# Edits to a minibinder against transcription elongation factor GreA

The target is the bacterial transcription elongation factor GreA: METTEEIVLTQDGYEGMKKKLEAYRKVLHEDLPKKLKLAKEHGAELRENKEYLDIQRDQEFYEQEVRRLEELLEKAKIIDEKHISTKAVGIGSRVTLKDLKSNKTEEYELVSPAESDPEENKISNGSPVGRALMGQKKGAEIKVETPAGALRYKIVDIEKA

The starting binder is: GRLSLEELERIYGALFEAIMPPAEESPLGPSPIMQAERERRRERFVRKMVRRHRREERRRAAQ

Folding the sequences together gives this model.
């Protein structure tokens, strides 16, 4: 899929994507060829072999991701932190969400998919919750369906991250 | 009452999936390397959230 939209990243996001690209290139050009060689040495020449199919899946994925990251980094615009808005949720926002069932609050940072890190409360604008948040204003309520039930949040505050 | 470990893991597992990007699609199926990495991240997240949940329960019980 071709991205014709302007891609906006923080400086940290840009550097993180560069590191991710380097890591993916290593998997694609070093790790996977080594795995393929080992698979052939074990007599796994059959195209229906699970080991062979798994390597093919990894190859296809990493080829696509390397191409995607290369294009994204080439076209990306780095946002100045001074221009991160607090009017509406966007990349670089730190949002405080109130869970309407439990009344507990939690802070999340909205980031690009490459920067996603749930362990650090960095949620992607491509995730179900992130998509529901993008563009919303303070006071808005969002609902996100999950297999374990609906998540209902109210945006209590929007700050610069 | 108190939720079982199994139920907490289900709840926080669903939360993980709701704040992560969707799994990638491929004609041949998901990438084994990325699938394993995603599963490791999910396990760490859920473990962290379960520990935090239990700690909060203890604080409320002490009030």
């Amino acid at each position: 899929m071709e991205t014709t939209e302007e891609i906006v990243l923080t400086q940290d996001g840009y550097e993180g994507m560069k590191k991710k690209l380097e890591a993916y290139r290593k998997v694609l050009h070093e790790d996977l060829p080594k795995k393929l060689k080992l698979a052939k040495e074990h007599g796994a020449e059959l195209r229906e072999n699970k080991e062979y199919l798994d390597i093919q899946r990894d190859q296809e994925f990493y080829e696509q991701e390397v191409r995607r990251l290369e294009e994204l980094l080439e076209k990306a615009k780095i946002i100045d932190e001074k221009h991160i808005s607090t009017k509406a949720v966007g990349i670089g926002s730190r949002v405080t969400l109130k869970d309407l069932k439990s009344n507990k609050t939690e802070e999340y940072e909205l980031v690009s998919p490459a920067e996603s890190d749930p362990e650090e409360n960095k949620i992607s604008n491509g995730s179900p919750v992130g998509r529901a948040l993008m563009g919303q204003k303070k006071g808005a309520e969002i609902k996100v369906e999950t297999p374990a039930g609906a998540l209902r949040y109210k945006i209590v505050d929007i700050e610069k991250a | 009452g108190r939720l079982s470990l199994e139920e907490l893991e289900r709840i926080y597992g669903a939360l993980f999936e709701a704040i992560m990007p969707p799994a990638e699609e491929s004609p041949l199926g998901p990438s084994p390397i990325m699938q394993a990495e995603r599963e490791r991240r999910r396990e760490r997240f859920v473990r962290k959230m379960v520990r935090r949940h239990r700690r909060e329960e203890r604080r409320r019980a002490a009030q």

All structures and binding effects described here are computed rather than measured.

## 1. R10F and I19L

Both edits lie in the binder's first helix, where R10 grazes target A148 and I19 rests against target P118, I123 and V129. After R10F and I19L, the binder is predicted to bind more tightly, and both edits are carried forward.

F10 lies against target P147 and A148, while L19 keeps the isoleucine's partners and also reaches target Y108. Binder L15 gains contact with target L151, although the binder's loop loses some contacts, including the hydrogen bond from S31 to target D58. Better nonpolar packing may explain the gain, but this trial cannot apportion it between the edits.

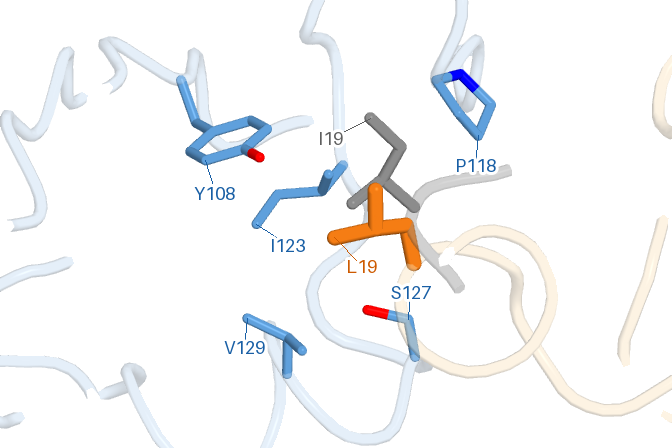
I19L near target Y108, P118, I123 and V129, with the old side chain in gray, the new one in orange and target residues in blue. Here and below, any dashes link polar atoms that lie close in one sampled model; the discussion ignores those that don't recur across predictions.

## 2. L19F and K48L

Binder L19 sits among target Y108, P118, I123 and V129, and K48, in the second helix, hydrogen-bonds to the backbone of target E119. Binding with L19F and K48L is predicted to worsen, so neither is kept.

F19 touches the same residues as leucine. L48 lies against E119 but has no side-chain hydrogen-bond donor. The lost bond, a poorer fit of the bulky ring, or both could be responsible.

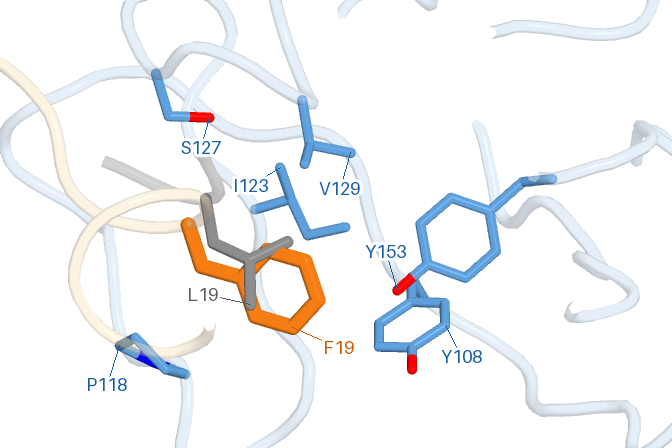
L19F beside target Y108, P118, I123 and V129.

## 3. F16P and R52N

F16, in the binder's first helix, contacts target P118, and R52, in the second, forms a salt bridge with target E106. Should F16P and R52N be made, recognition of the target is expected to deteriorate sharply. Both are dropped.

The variant has no reliably predicted placement. Proline removes the aromatic ring and may distort the helix, while neutral asparagine cannot form the salt bridge. Either change could account for the result.

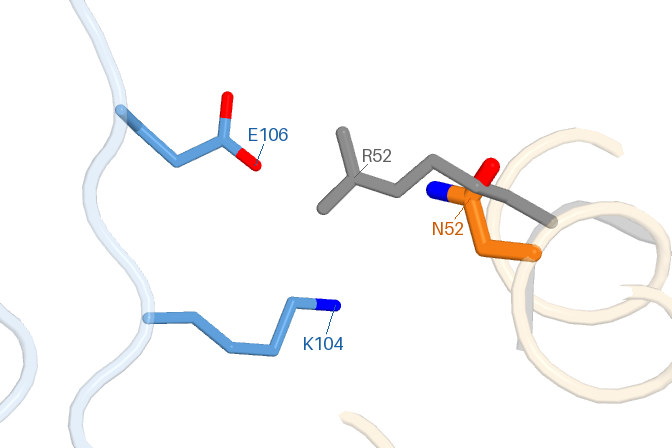
R52N near target K104 and E106, with the variant superimposed on the earlier pose.

## 4. F45D

F45, in the binder's second helix, lies against P118 and E119 in a target loop. The F45D variant's modelled grip on the target is far looser than before, and the edit is discarded.

No dependable bound arrangement emerges. Aspartate probably fails both by uncovering the proline ring and by bringing negative charge close to E119.

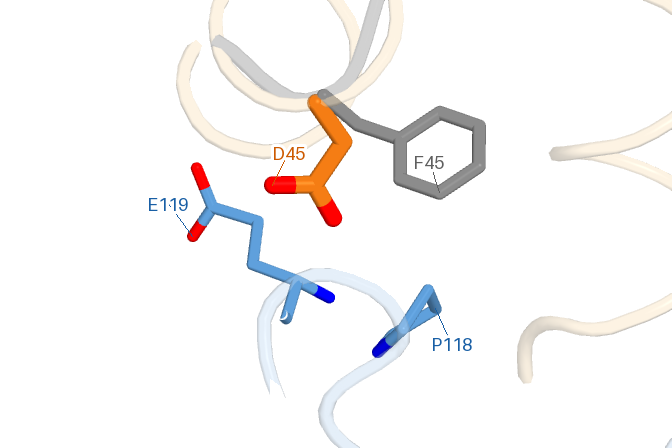
F45D near target P118 and E119, with the variant overlaid on the earlier pose.

## 5. P22Y

P22, in the loop between the binder's helices, only brushes target G126 and R131. With P22Y in place, predicted binding falls steeply, so proline stays.

Y22 rests against target P128 and R131, and these added contacts do not explain the decline. Proline restricts backbone motion and may help hold the loop in a suitable shape.

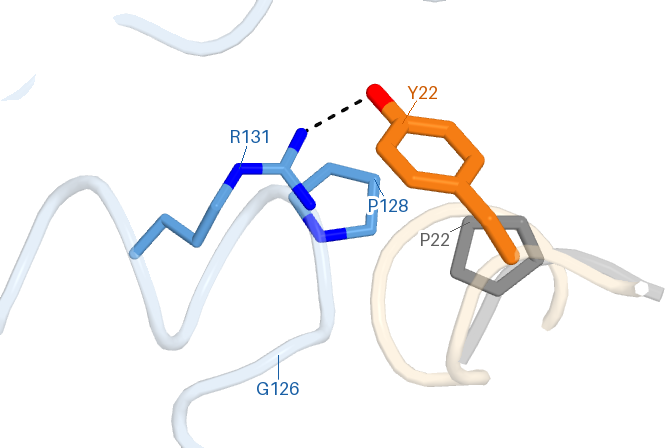
P22Y near target G126, P128 and R131, with the old binder superimposed on the new pose.

## 6. A18S

A18, in the binder's first helix, forms a backbone-to-backbone hydrogen bond with target V129. After A18S, the binder is expected to bind about as before, and the best design so far keeps alanine.

S18 preserves the bond. Serine is only a little larger than alanine, and its hydroxyl appears to fit without adding a useful interaction.

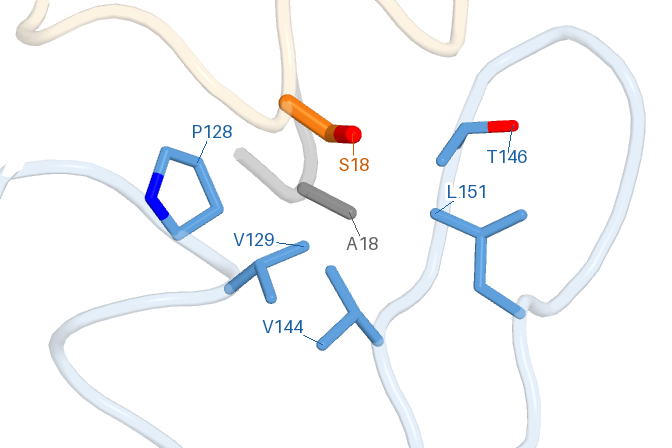
A18S among target P128, V129, V144, T146 and L151.

## 7. A18G and M20Q

Binder A18 makes the backbone hydrogen bond to target V129, and M20, at the start of the binder's loop, touches target P118. Binding with A18G and M20Q worsens in the prediction, and neither is retained.

G18 keeps the bond, but Q20 only skims target P118, S127 and P128, and the binder shifts. It gains contacts from I33 to target D58 and from H53 to target K104. It loses those from F10 to target P147 and from L15 to target L151, along with R41's hydrogen bond to target S116. Glycine may loosen the helix, and polar glutamine may cover P118 less well than methionine.

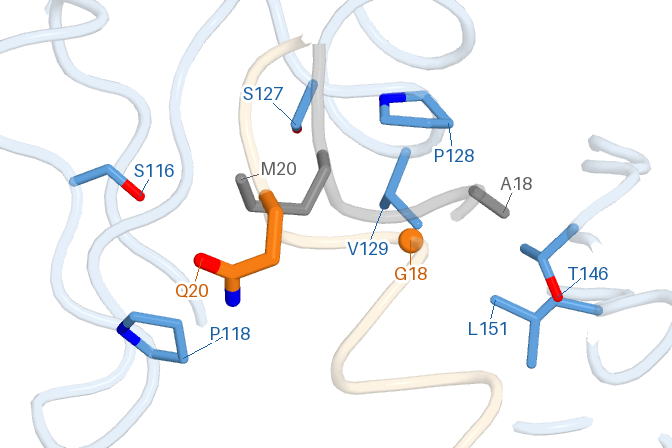
A18G and M20Q near target P118, S127, P128 and V129.

## 8. F10V

Binder F10 rests on target P147 and A148. Should F10V be made, recognition of the target is expected to continue essentially unaltered. The edit is not adopted.

The shorter V10 makes only a glancing contact with A148. The ring's packing therefore seems dispensable, which suggests that the gain in trial 1 owes more to I19L or to the removal of arginine.

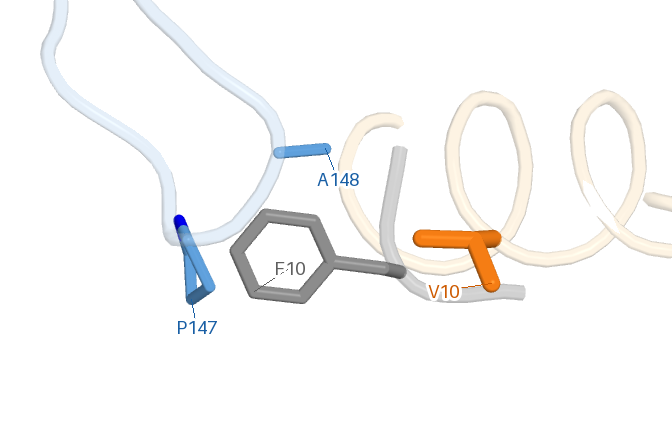
F10V beside target P147 and A148.

## 9. F16L and P21R

Binder F16 contacts target P118, and P21, in the binder's loop, lies against target P113 and S124. The predicted grip of the variant with F16L and P21R is looser than before, so both edits are set aside.

L16 still touches P118, while R21 keeps P113 but not S124. Binder M20 also loses P118, and R41 loses its hydrogen bond to target S116. A smaller side chain at 16 or a more flexible loop could unsettle this patch.

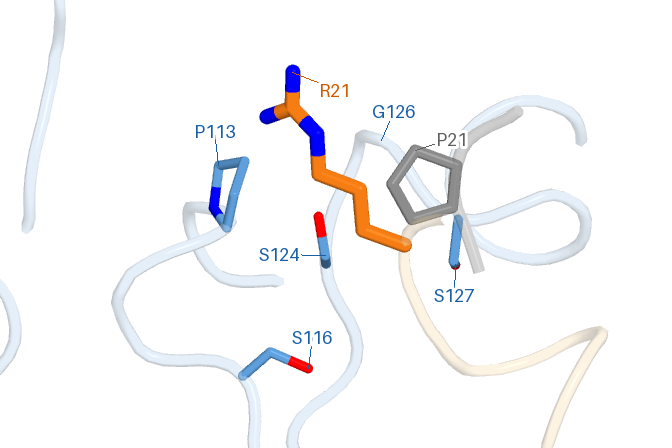
P21R near target P113, S116 and S124.

## 10. A18D

Binder A18 lies close enough to target V129 for their backbones to hydrogen-bond. With A18D in place, computed binding drops sharply, and the edit is rejected.

The binder can no longer be placed with confidence. Aspartate is larger than alanine or serine, and burying its charge in these largely nonpolar surroundings is probably costly.

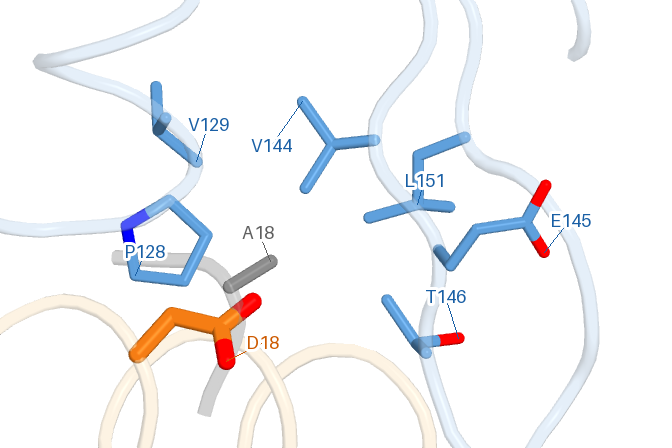
A18D among target P128, V129, V144, T146 and L151.

## 11. F10M and F45R

Binder F10 touches target P147 and A148, while F45 covers target P118 and E119. After F10M and F45R, the binder is predicted to bind much more loosely, and neither edit is kept.

Its position on the target is uncertain. F45R is the likelier cause, since position 10 tolerates valine, although it is not tested alone. Both charged replacements at 45 accompany large predicted losses, suggesting that nonpolar packing matters more here than a possible charge pairing with E119.

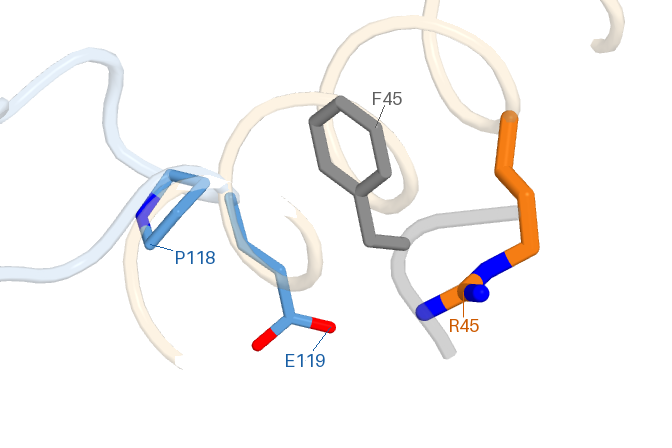
F45R near target P118 and E119, with the variant superimposed on the earlier pose.

## 12. A18I

Binder A18 meets target V129 through its backbone hydrogen bond. Binding with A18I is predicted to worsen greatly, so alanine remains.

No reliable complex is obtained. Because isoleucine is uncharged, charge cannot be the only constraint at this position. Its branched side chain probably crowds a site where the backbones must approach closely.

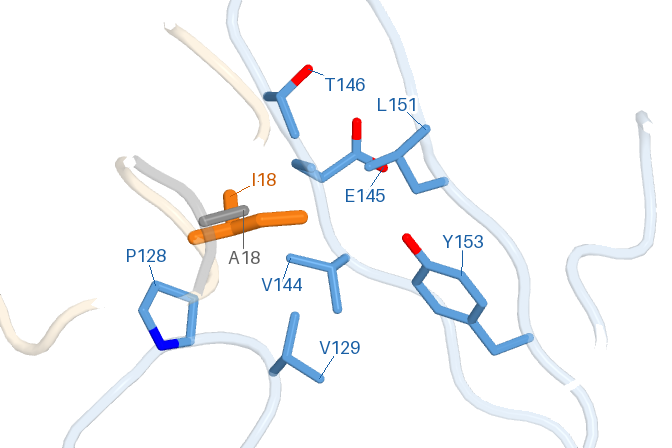
A18I among target P128, V129, V144, T146 and L151.

## 13. L19G and R41M

Binder L19 nestles among target Y108, P118, I123 and V129. R41, in the binder's second helix, hydrogen-bonds to the backbone of target S116 and forms a salt bridge with target D117. Should L19G and R41M be made, recognition of the target is predicted to deteriorate severely. Both are discarded.

The variant finds no well-defined placement. Glycine would leave the nonpolar pocket empty, and methionine can make neither of arginine's polar interactions, so both may contribute.

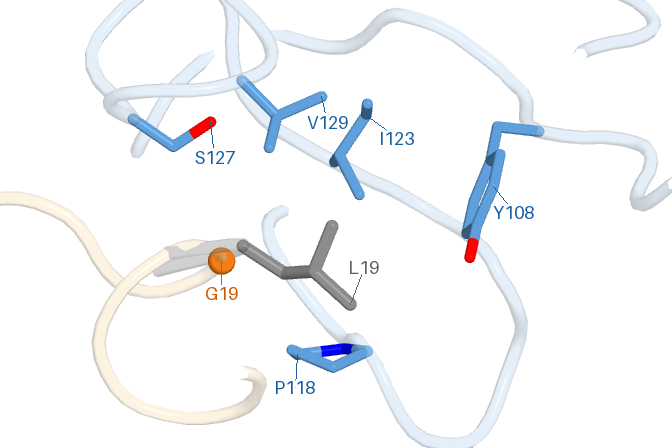
L19G near target Y108, P118, I123 and V129, with the variant overlaid on the earlier pose.

## 14. R41S and R44Y

Binder R41 engages target S116 and D117, while R44, one helical turn along, lies against target E119 and forms a salt bridge with it. The grip of the variant with R41S and R44Y is expected to be looser than before, and neither edit is adopted.

S41 makes no lasting contact, and Y44 touches E119 without the charge pairing. Removing positive charge opposite this acidic loop is the probable cause, though each arginine's share is unknown.

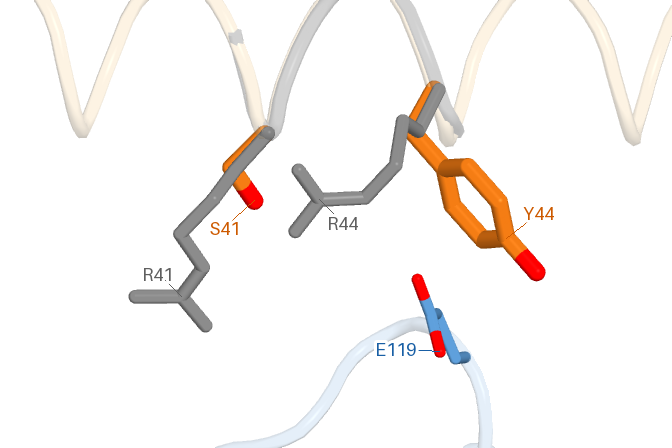
R41S and R44Y near target E119, with the old binder superimposed on the new pose.

## 15. S31H and A36R

S31 lies in the binder's loop and A36 in its second helix, and neither consistently touches the target in the best design so far. With S31H and A36R in place, predicted binding rises, and both edits are carried forward.

H31 rests against F61 on a target helix, while R36 makes no persistent contact. Packing between the rings is a plausible explanation. Arginine might also help through longer-range attraction to acidic target residues, so neither edit can be credited alone.

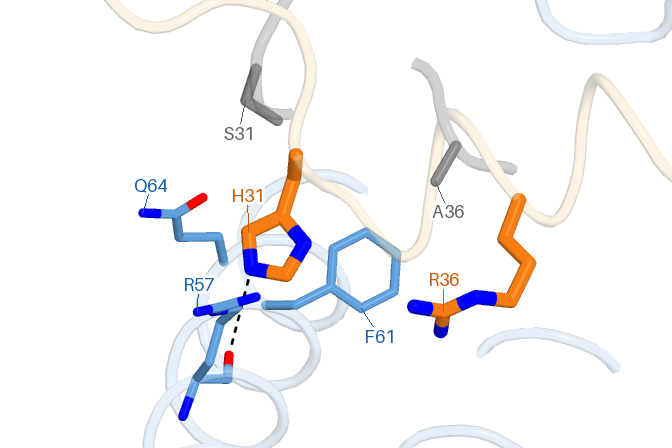
S31H and A36R, shown with target R57, F61 and Q64.

## 16. A18R and L19I

Binder A18 hydrogen-bonds to the backbone of target V129, and L19 contacts target P118, I123 and V129. After A18R and L19I, the binder is expected to bind far more loosely, and both are dropped.

R18 keeps the backbone bond, lies along target P128, V144 and T146, and hydrogen-bonds to the backbone of target E145. I19 retains P118, I123 and V129. Binder P21 trades target P113 for P128, K48 gains a hydrogen bond to target N121, and E56 loses its salt bridge with target K104. The added contacts do not explain the decline. Crowding at 18 would fit the earlier trials, but L19I, which reverses an edit from trial 1, may also contribute.

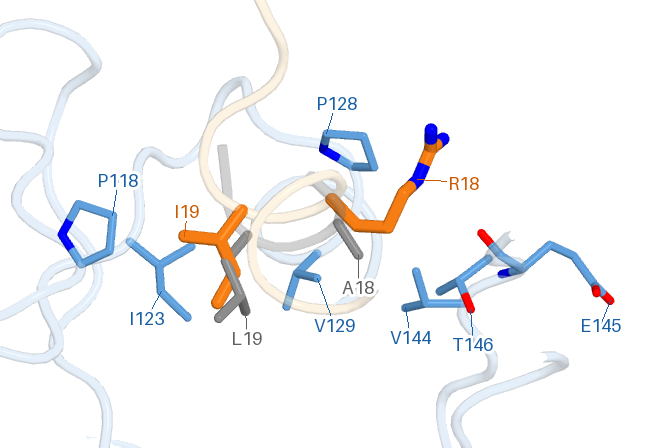
L19I and A18R near target P118, I123, P128, V129, V144, E145 and T146.

## 17. S26I

S26, in the binder's loop, has no stable contact with the target. Binding with S26I is predicted to improve, and the edit is carried forward.

I26 makes no lasting contact either, but binder P27 now reaches target R68, and L28 settles against target F61 and Q64. The effect appears indirect: the branched side chain may favor a loop shape that presents its neighbors to the target helix.

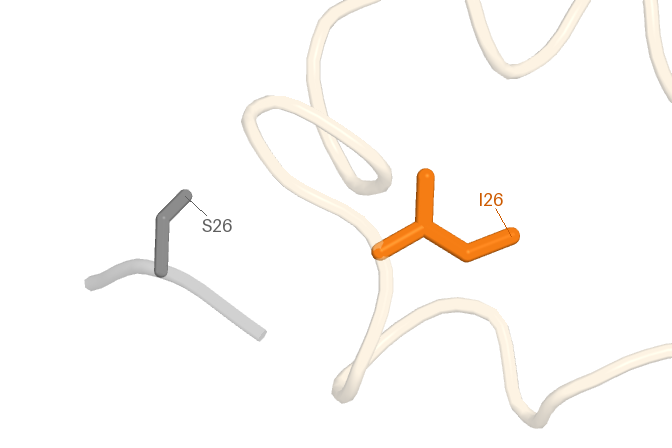
S26I, with the old binder superimposed on the new pose and no target residue near enough to be drawn.

## 18. L19G and E24S

Binder L19 occupies the pocket lined by target Y108, P118, I123 and V129, whereas E24, in the binder's loop, has no regular partner on the target. Should L19G and E24S be made, recognition of the target is expected to deteriorate markedly. Neither is retained.

The bound arrangement is again unresolved. L19G is shared with trial 13, which points to the emptied pocket as the likely cause, although an effect of E24S on the loop cannot be excluded.

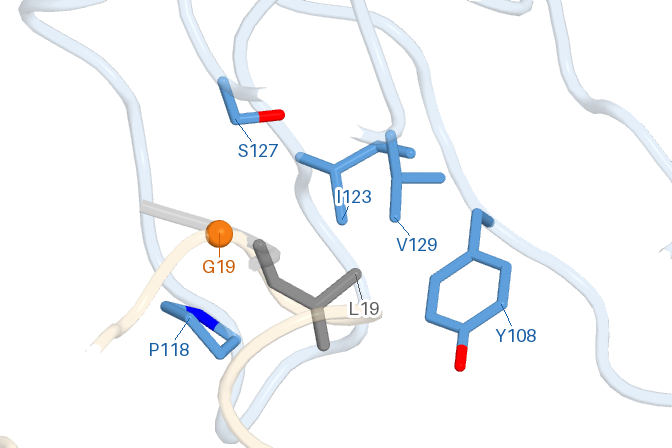
L19G near target Y108, P118, I123 and V129, with the variant superimposed on the earlier pose.

## 19. L19I and I33M

Binder L19 contacts target Y108, P118, I123 and V129, and I33, near the start of the binder's second helix, rests on target D58, F61 and Y62. The modelled grip of the variant with L19I and I33M is much looser than before, so both edits are rejected.

I19 no longer reaches Y108, and M33 keeps F61 but exchanges D58 and Y62 for target R57. Binder P27 also loses target R68, and L28 loses target F61 and E65. Both edits preserve nonpolar character, so side-chain shape probably matters at one or both positions.

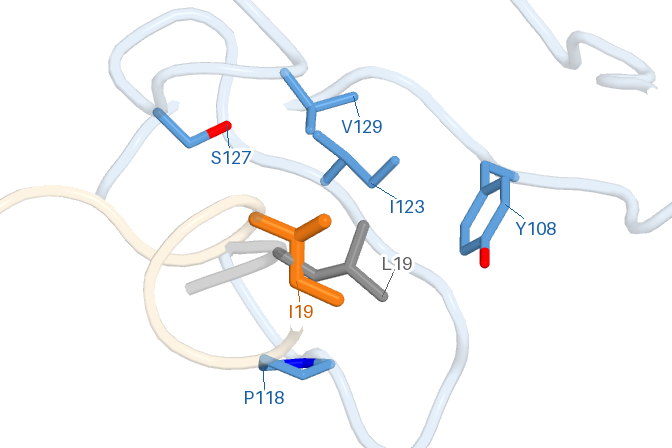
L19I beside target Y108, P118, I123 and V129.

## The final design and what the target favors

The best design overall comes from trial 17 and carries R10F, I19L, S26I, S31H and A36R. It is predicted to bind far better than the starting binder, with a confidently modelled interface.

Its sequence is: GRLSLEELEFIYGALFEALMPPAEEIPLGPHPIMQRERERRRERFVRKMVRRHRREERRRAAQ

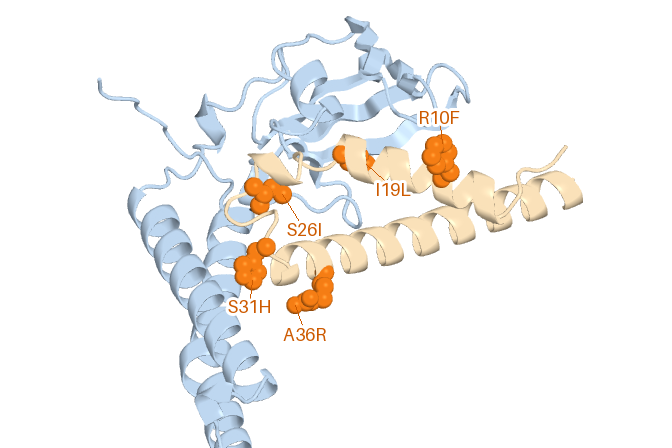
The final complex, with the target in pale blue, the binder in pale orange and side chains that differ from the start as orange spheres.

The predictions favor a nonpolar cluster around target P118, formed by binder F16, L19, M20 and F45. Leucine appears best suited to position 19, where it reaches target Y108, I123 and V129, although its alternatives all come paired with other edits. Position 45 favors phenylalanine over the charged residues tried. Position 18 needs a small side chain, alanine or serine, probably so that its backbone can approach target V129. Position 10 is more permissive, accepting phenylalanine or valine.

Along the binder's second helix, the predictions favor keeping R41 and R44 opposite target D117 and E119, K48 at the backbone of E119, and R52 opposite target E106. This evidence also comes from paired edits.

At the target helix bearing F61, the favored design packs with binder L28, H31, I33 and M34. The binder's loop appears to benefit from prolines at 21 and 22 and from isoleucine at 26, which may help set its shape.

The changes to avoid, on these predictions, are larger or charged side chains at 18, glycine at 19, charge at 45 and tyrosine at 22, and probably proline within the first helix or loss of the basic residues facing the target's acidic loop. Added contacts alone are a poor guide to predicted binding against this target.